Designing a minibinder against ribosomal protein bL28

The starting design is a 63-residue minibinder that rests two helices and their connecting loop against bL28, a protein of the large subunit of the bacterial ribosome. All the complexes described here are computer models, and every binding outcome is predicted from them rather than measured.

Target sequence: MSRACEITGKKHQTGHNVSHSNIKTKRRFMVNLNNVTLFSESLKRKFRFRIASSTLRTIDKHGGLDQYLNKTSSRLLTDKALKLKKQIEKNVSQKAN

Starting design: SDKEKEFYRLYYEYQRLDAIVDYLIAQGMTESAAFKYYYRQLIETQIKMMDAYEAWIAEEANQ

Folding the sequences together gives this model.
Amino acid sequence: MSRACEITGKKHQTGHNVSHSNIKTKRRFMVNLNNVTLFSESLKRKFRFRIASSTLRTIDKHGGLDQYLNKTSSRLLTDKALKLKKQIEKNVSQKAN
Amino acid sequence: SDKEKEFYRLYYEYQRLDAIVDYLIAQGMTESAAFKYYYRQLIETQIKMMDAYEAWIAEEANQ
Repeated sequence: MSRACEITGKKHQTGHNVSHSNIKTKRRFMVNLNNVTLFSESLKRKFRFRIASSTLRTIDKHGGLDQYLNKTSSRLLTDKALKLKKQIEKNVSQKAN
Repeated sequence: SDKEKEFYRLYYEYQRLDAIVDYLIAQGMTESAAFKYYYRQLIETQIKMMDAYEAWIAEEANQ
């Protein structure tokens, strides 16, 4: 079962070739690993996104949610992430005034 | 297995850090050094937890 990333829309696959044991499958379903709290410094709010660990690493490398969204093309973002990017842009514009 | 135990240890640590971060946001302490420290710890722990899960599953698939 694939879960789509709520920031990039890419699907995440877990557990390659894990078809042998019901115990292994059961343990994988018992853990909700992909819900991540991401904090926007400009909005001073948390947001929860379902994302893969590789995406979380990329966000962390950019220095946080705001910096990642600023550098990422709007075309590559889901509607949820784009709405957040627009809120961040508006808030930064207000502070510059 | 030892990998299973490591995953659950990280999973419980993640839950604790998530609660701490939520508390600090609710208190308006998001500009504090404490918030920045715990938020960093939360992100790092979640990455480690996800990696530990994949390592555990990969090890058991090879048995």

Around the loop, binder I25, T30, F35 and Y39 gather about target F39, while binder D22 and E31 form salt bridges with target K46 and K44. Along the second helix, binder I43, Q46 and I47 meet target L56, flanked by salt bridges from binder R40 and D51 to target D60 and R57. Farther from the loop, binder F7, M49, M50 and Y53 surround target L33. This design is the first running best, and each mutant is made from the running best and compared with it.

Mutant 1. F7Y, in the first helix, is predicted to boost binding. The ring still lies against target L33, and its new hydroxyl has no evident partner. Elsewhere, binder Y14 gains hydrogen bonds to target T37 and R48, and binder D18 pairs with target K46, while binder Q46 and M49 let go of target L56 and L33. The benefit may therefore be indirect, arising from a better-seated first helix. F7Y is carried forward.

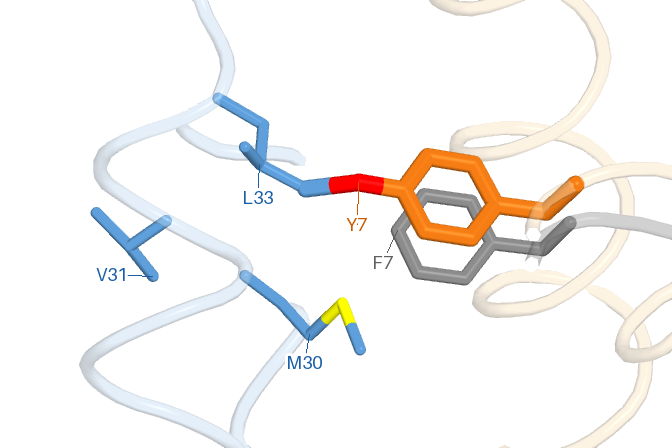
F7Y beside target M30, V31 and L33, with the old side chain in gray, the new one in orange and target residues in blue. The close-ups each come from a single predicted structure, whose polar contacts are dashed; the text counts only contacts that most of the models share.

Mutant 2. Y7F/M50Y is expected to reduce affinity. The restored binder F7 touches target F29 and L33. In the second helix, methionine 50 lies against target V36, A52 and S53, whereas tyrosine meets target L33 and S53 and hydrogen-bonds to the backbone of L33 and I51. The binder shifts, and its Y14 and D18 lose their recently gained polar contacts. That loss could explain the result, but neither substitution can be blamed alone. Both are dropped.

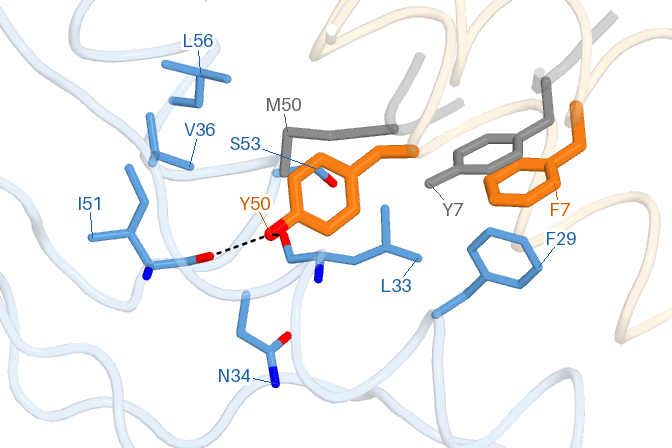
Y7F/M50Y with target F29, L33, N34, V36, I51, S53 and L56.

Mutant 3. T30V/Q46F is predicted to be deleterious. In the loop, valine keeps threonine's contact with target F39. Midway along the second helix, phenylalanine reaches target V36, I51 and L56 but cannot reproduce glutamine's hydrogen bond to the backbone of target T37. The binder also moves, breaking the existing polar links of its Y14 and D18, although Y14 finds the backbone of target N35. The added nonpolar contact seems not to repay these losses, and the running best stands.

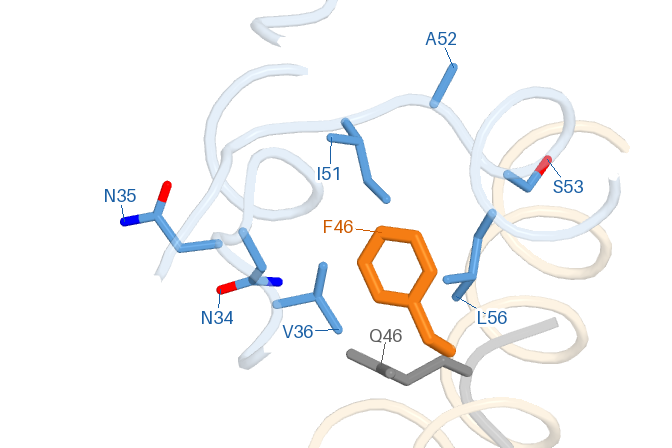
Q46F among target residues including V36, I51 and L56.

Mutant 4. E31I/Y39F is predicted to diminish binding. Isoleucine in the loop cannot keep glutamate's salt bridge to target K44 and finds no other steady partner. At binder position 39, removing the hydroxyl ends the hydrogen bond to the backbone of target F39, though the ring rests against target L38 and F39. Since the changes arrive together, their costs cannot be separated. Neither is kept.

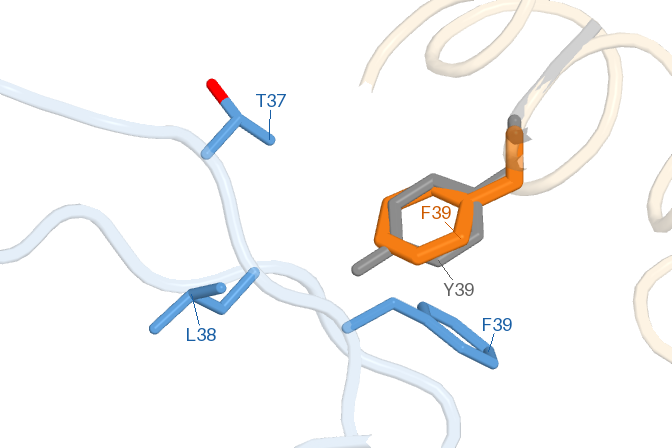
Binder Y39F next to target T37, L38 and F39.

Mutant 5. M50A/Y53K is expected to enhance affinity. Alanine gives up methionine's packing against target V36, A52 and S53, and only grazes target N34 and S53. One helical turn away, a tyrosine that merely brushes target M30 becomes a lysine that hydrogen-bonds to the backbone of target L33. A flexible hydrogen-bond donor may suit this target loop, although this mutant alone cannot assign the credit. Both substitutions join F7Y in the running best.

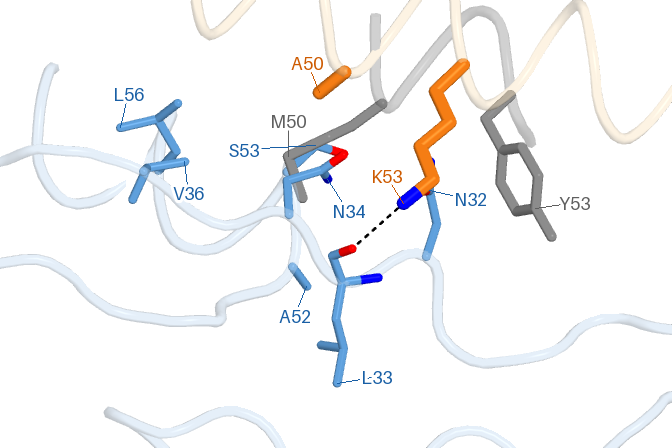
M50A/Y53K with target residues including L33, N34, V36, A52 and S53.

Mutant 6. I25L/R40Y is predicted to be severely damaging. In the first helix, leucine touches target F39 and K46 just as isoleucine does. In the second, tyrosine forfeits arginine's salt bridge to target D60 and makes no lasting contact of its own. The missing charge pair is the more obvious suspect, but the altered shape at binder position 25 could also matter. The pair is discarded.

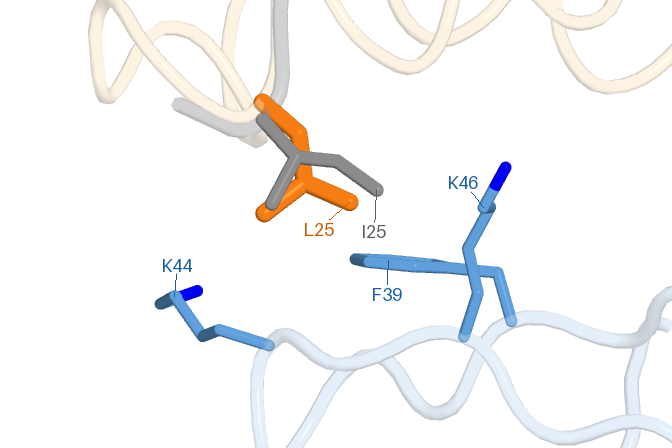
I25L beside target F39, K44 and K46.

Mutant 7. I47F is predicted to be neutral. The larger side chain keeps isoleucine's contacts with L56 and R57 on the target helix and extends to target D60, which binder I43 stops touching. The ring may largely be taking over surface that was already covered. New contacts from binder E54 and A61 to target N32 and H16 bring no clear gain, and the running best is unchanged.

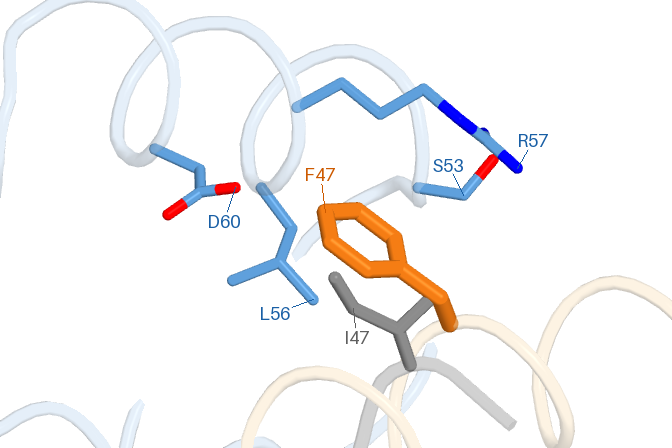
I47F against target S53, L56, R57 and D60.

Mutant 8. E44D, in the second helix, is predicted to be tolerated. Glutamate has no steady partner here, while the shorter aspartate sits near the similarly negative target D60. Any repulsion seems mild, or is offset as binder I57 settles against target M30 and N32. The mutant is not adopted.

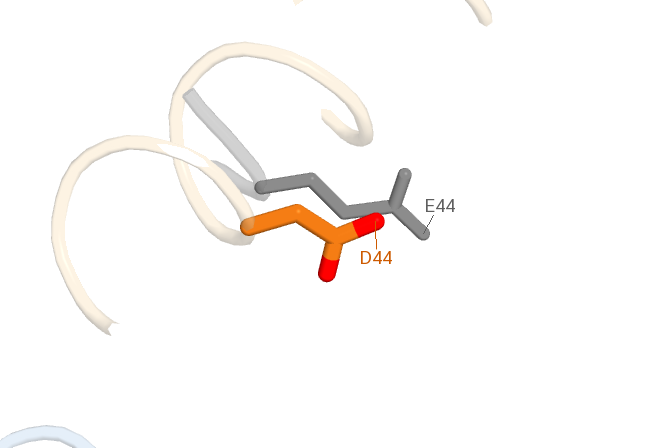
E44D, with no target residue near enough to be drawn.

Mutant 9. K53Y is expected to reduce affinity. The restored tyrosine only skims target N32 and N34, and lysine's hydrogen bond to the backbone of target L33 disappears. Because binder A50 stays in place, this reversal isolates position 53 and supports a real contribution from the lysine in mutant 5. Its slender chain probably reaches the target backbone more easily than a rigid ring does. Binder K53 stays.

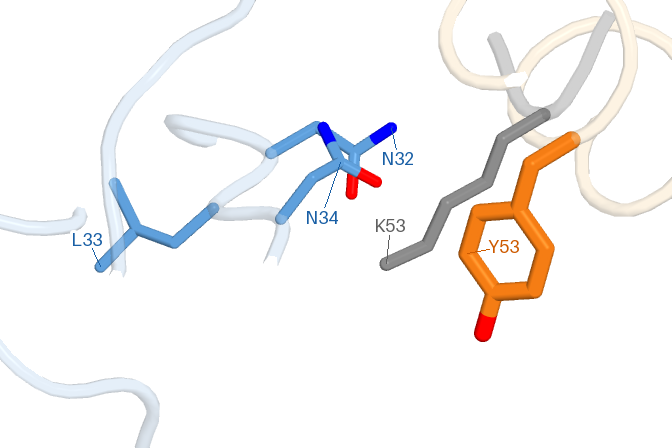
K53Y alongside target N32, L33 and N34.

Mutant 10. E54L is predicted to leave binding essentially unchanged. Toward the end of the second helix, glutamate's faint contact with target N32 gives way to leucine lying against target V31. The hydrophobic pairing is chemically reasonable but perhaps too peripheral to matter, and the running best retains E54.

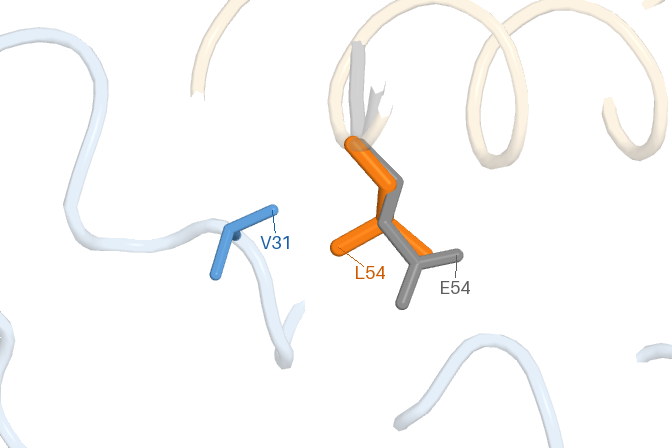
E54L near target V31, with the old binder superimposed on the new pose.

Mutant 11. E4K/V21L, both in the first helix, is predicted to be advantageous. Binder position 4 has no steady target contact before or after, and leucine loses valine's contact with target K46. Binder Y14 gains packing against target T37, while binder D22 loses packing against target K46 but retains a salt bridge to it. These contacts do not readily explain the gain, though leucine's greater preference for helices might contribute. Both substitutions are carried forward.

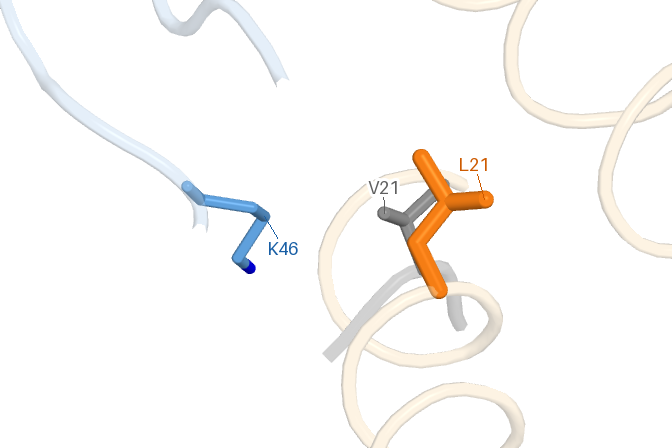
V21L near target K46.

Mutant 12. A52V is predicted to be neutral. Neither side chain at this second-helix position engages the target steadily. Binder Y39 and A50 lose contact with target L38 and S53, respectively, apparently at little cost. The running best keeps its alanine.

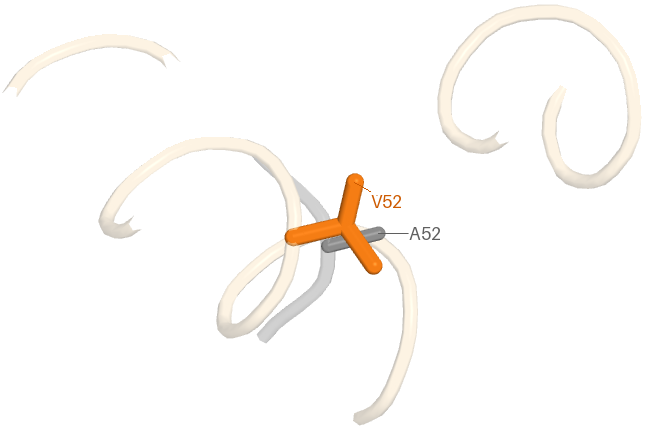
A52V, with no target residue within drawing distance.

Mutant 13. D22W/I25D/F35Y/Q46M is predicted to diminish binding sharply. The mutant cannot be placed reliably on the target, so only the old contacts offer clues. Binder D22 pairs with target K46, binder I25 and F35 flank target F39, and binder Q46 hydrogen-bonds to the backbone of target T37. Putting a charge into a hydrophobic cluster and removing the glutamine amide are both plausible harms, but no single cause can be identified. All four substitutions are dropped.

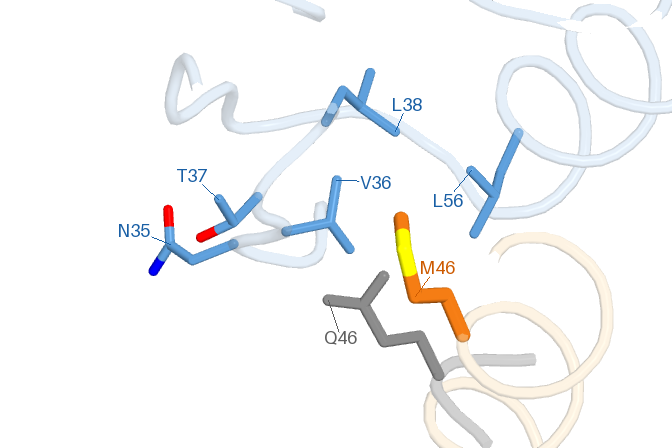
Q46M with target N35, V36, T37, L38 and L56.

Mutant 14. D22K is predicted to be tolerated. Reversing this first-helix charge replaces a salt bridge to target K46 with a close approach of like charges, and the binder loop loses contacts with target F39 and K44. However, the lysine lies along target F39 and K46, and binder L21, I25 and F35 find new packing, which may compensate. The salt bridge appears dispensable, but with no net gain the running best keeps D22.

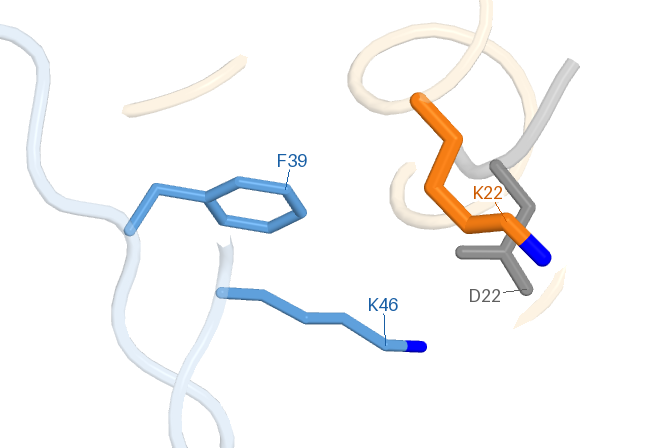
D22K beside target F39 and K46.

Mutant 15. D2M/E44D/I47F/A50Y is predicted to be beneficial. Binder positions 2 and 44 have no steady target contact in either form. Binder F47 again spans target L56, R57 and D60, while binder I43 loses its contact with D60 and binder D51 its salt bridge to R57. Where alanine touches only target S53, binder Y50 covers target N34, V36, A52 and S53 and hydrogen-bonds to the backbone of target I51. Since E44D and I47F are each neutral in an earlier background, the tyrosine is a plausible contributor, though it is not isolated. All four enter the running best.

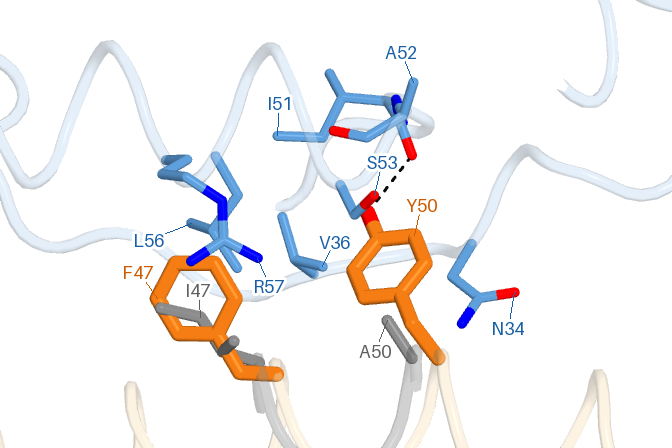
I47F/A50Y with target N34, V36, I51, A52, S53, L56 and R57.

Mutant 16. Y39M is expected to leave affinity about the same. Methionine preserves the packing against target F39 but gives up tyrosine's hydrogen bond to that residue's backbone, along with the contact with target L38. Hydrophobic contact may thus be enough here, which suggests that the missing hydroxyl does not by itself explain mutant 4. Binder Y39 is retained.

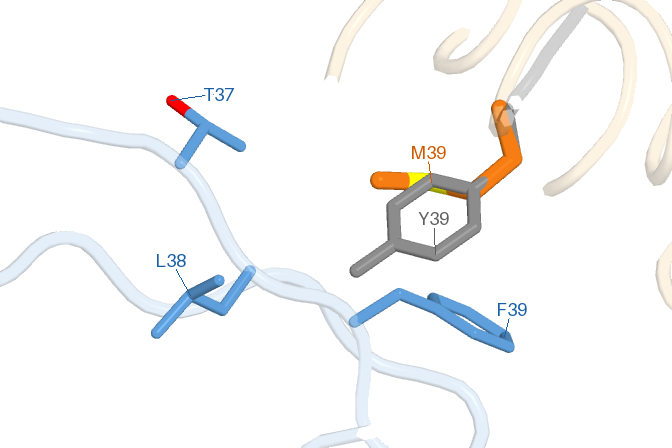
Binder Y39M next to target T37, L38 and F39.

Mutant 17. F35Y/R40V is predicted to be strongly deleterious. No dependable arrangement of the complex emerges, so the new contacts are unknown. In the running best, binder F35 leans on target F39 and binder R40 pairs with target D60. The mutant adds a polar hydroxyl at the first site and removes the charge at the second. The resemblance to mutant 6 points toward the arginine without proving its role, and the pair is rejected.

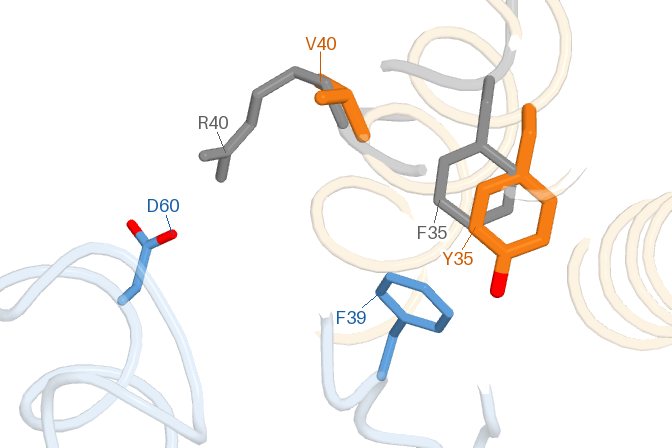
F35Y/R40V with target F39 and D60.

Mutant 18. F35M/Q46Y is expected to reduce affinity greatly. Methionine maintains the contact with target F39. Tyrosine meets target N34, V36 and L56, exchanging glutamine's hydrogen bond to the backbone of target T37 for one to the backbone of target I51. Binder Y14 loses its hydrogen bond to target R48 and rearranges at target T37. Because binder Y50 already uses target I51 in the running best, a second tyrosine may crowd that site. The running best stands.

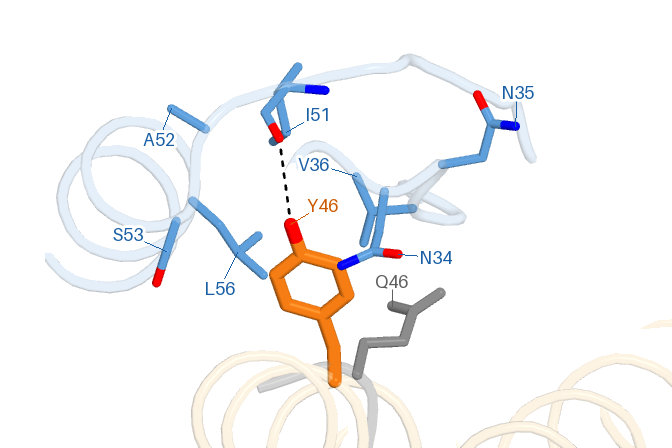
Q46Y among target residues including N34, V36, I51 and L56.

The best design overall is mutant 15, which is predicted to bind far better than the starting design and differs from it by D2M/E4K/F7Y/V21L/E44D/I47F/M50Y/Y53K.

Final design: SMKKKEYYRLYYEYQRLDAILDYLIAQGMTESAAFKYYYRQLIDTQFKMYDAKEAWIAEEANQ

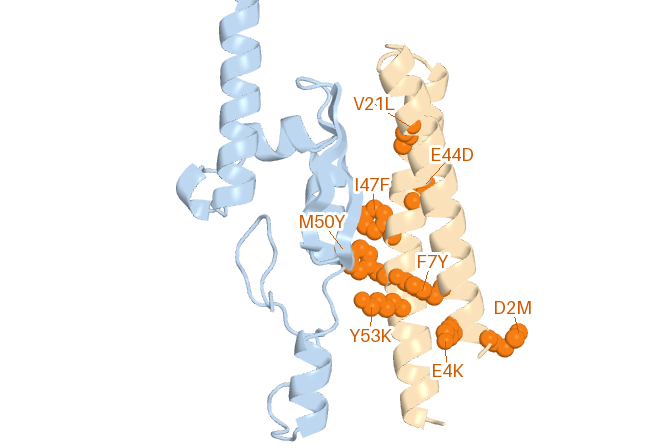
The whole final complex, with the target in pale blue, the binder in pale orange and the side chains that differ from the start as orange spheres.

The predictions favor a binder that meets the target's strands with well-placed polar groups: binder Q46 at the backbone of target T37, binder Y14 at target T37 and R48, and binder D18 at target K46. Y14 and D18 are never substituted, so their value is inferred from contacts. Those contacts appear with tyrosine at binder position 7, which is preferred to phenylalanine even though it is not itself part of the final interface.

Around target F39, the models favor hydrophobic side chains at binder positions 25, 35 and 39, with methionine an acceptable alternative at 39. Along the target helix, they favor a positive binder R40 opposite target D60 and accept isoleucine or phenylalanine at binder position 47. Tyrosine at binder position 50 fits between target V36 and S53 in the best design, and lysine is preferred to tyrosine at binder position 53, where it ends up hydrogen-bonded to target N34. Binder positions 22, 44, 52 and 54 tolerate the single substitutions tried.

The predictions argue against removing the charge of binder R40, replacing binder Q46 with an aromatic or nonpolar residue, or disturbing binder I25 and F35. Every mutant that does so fares worse, although each carries more than one substitution, so these cautions rest on recurring patterns rather than isolated tests.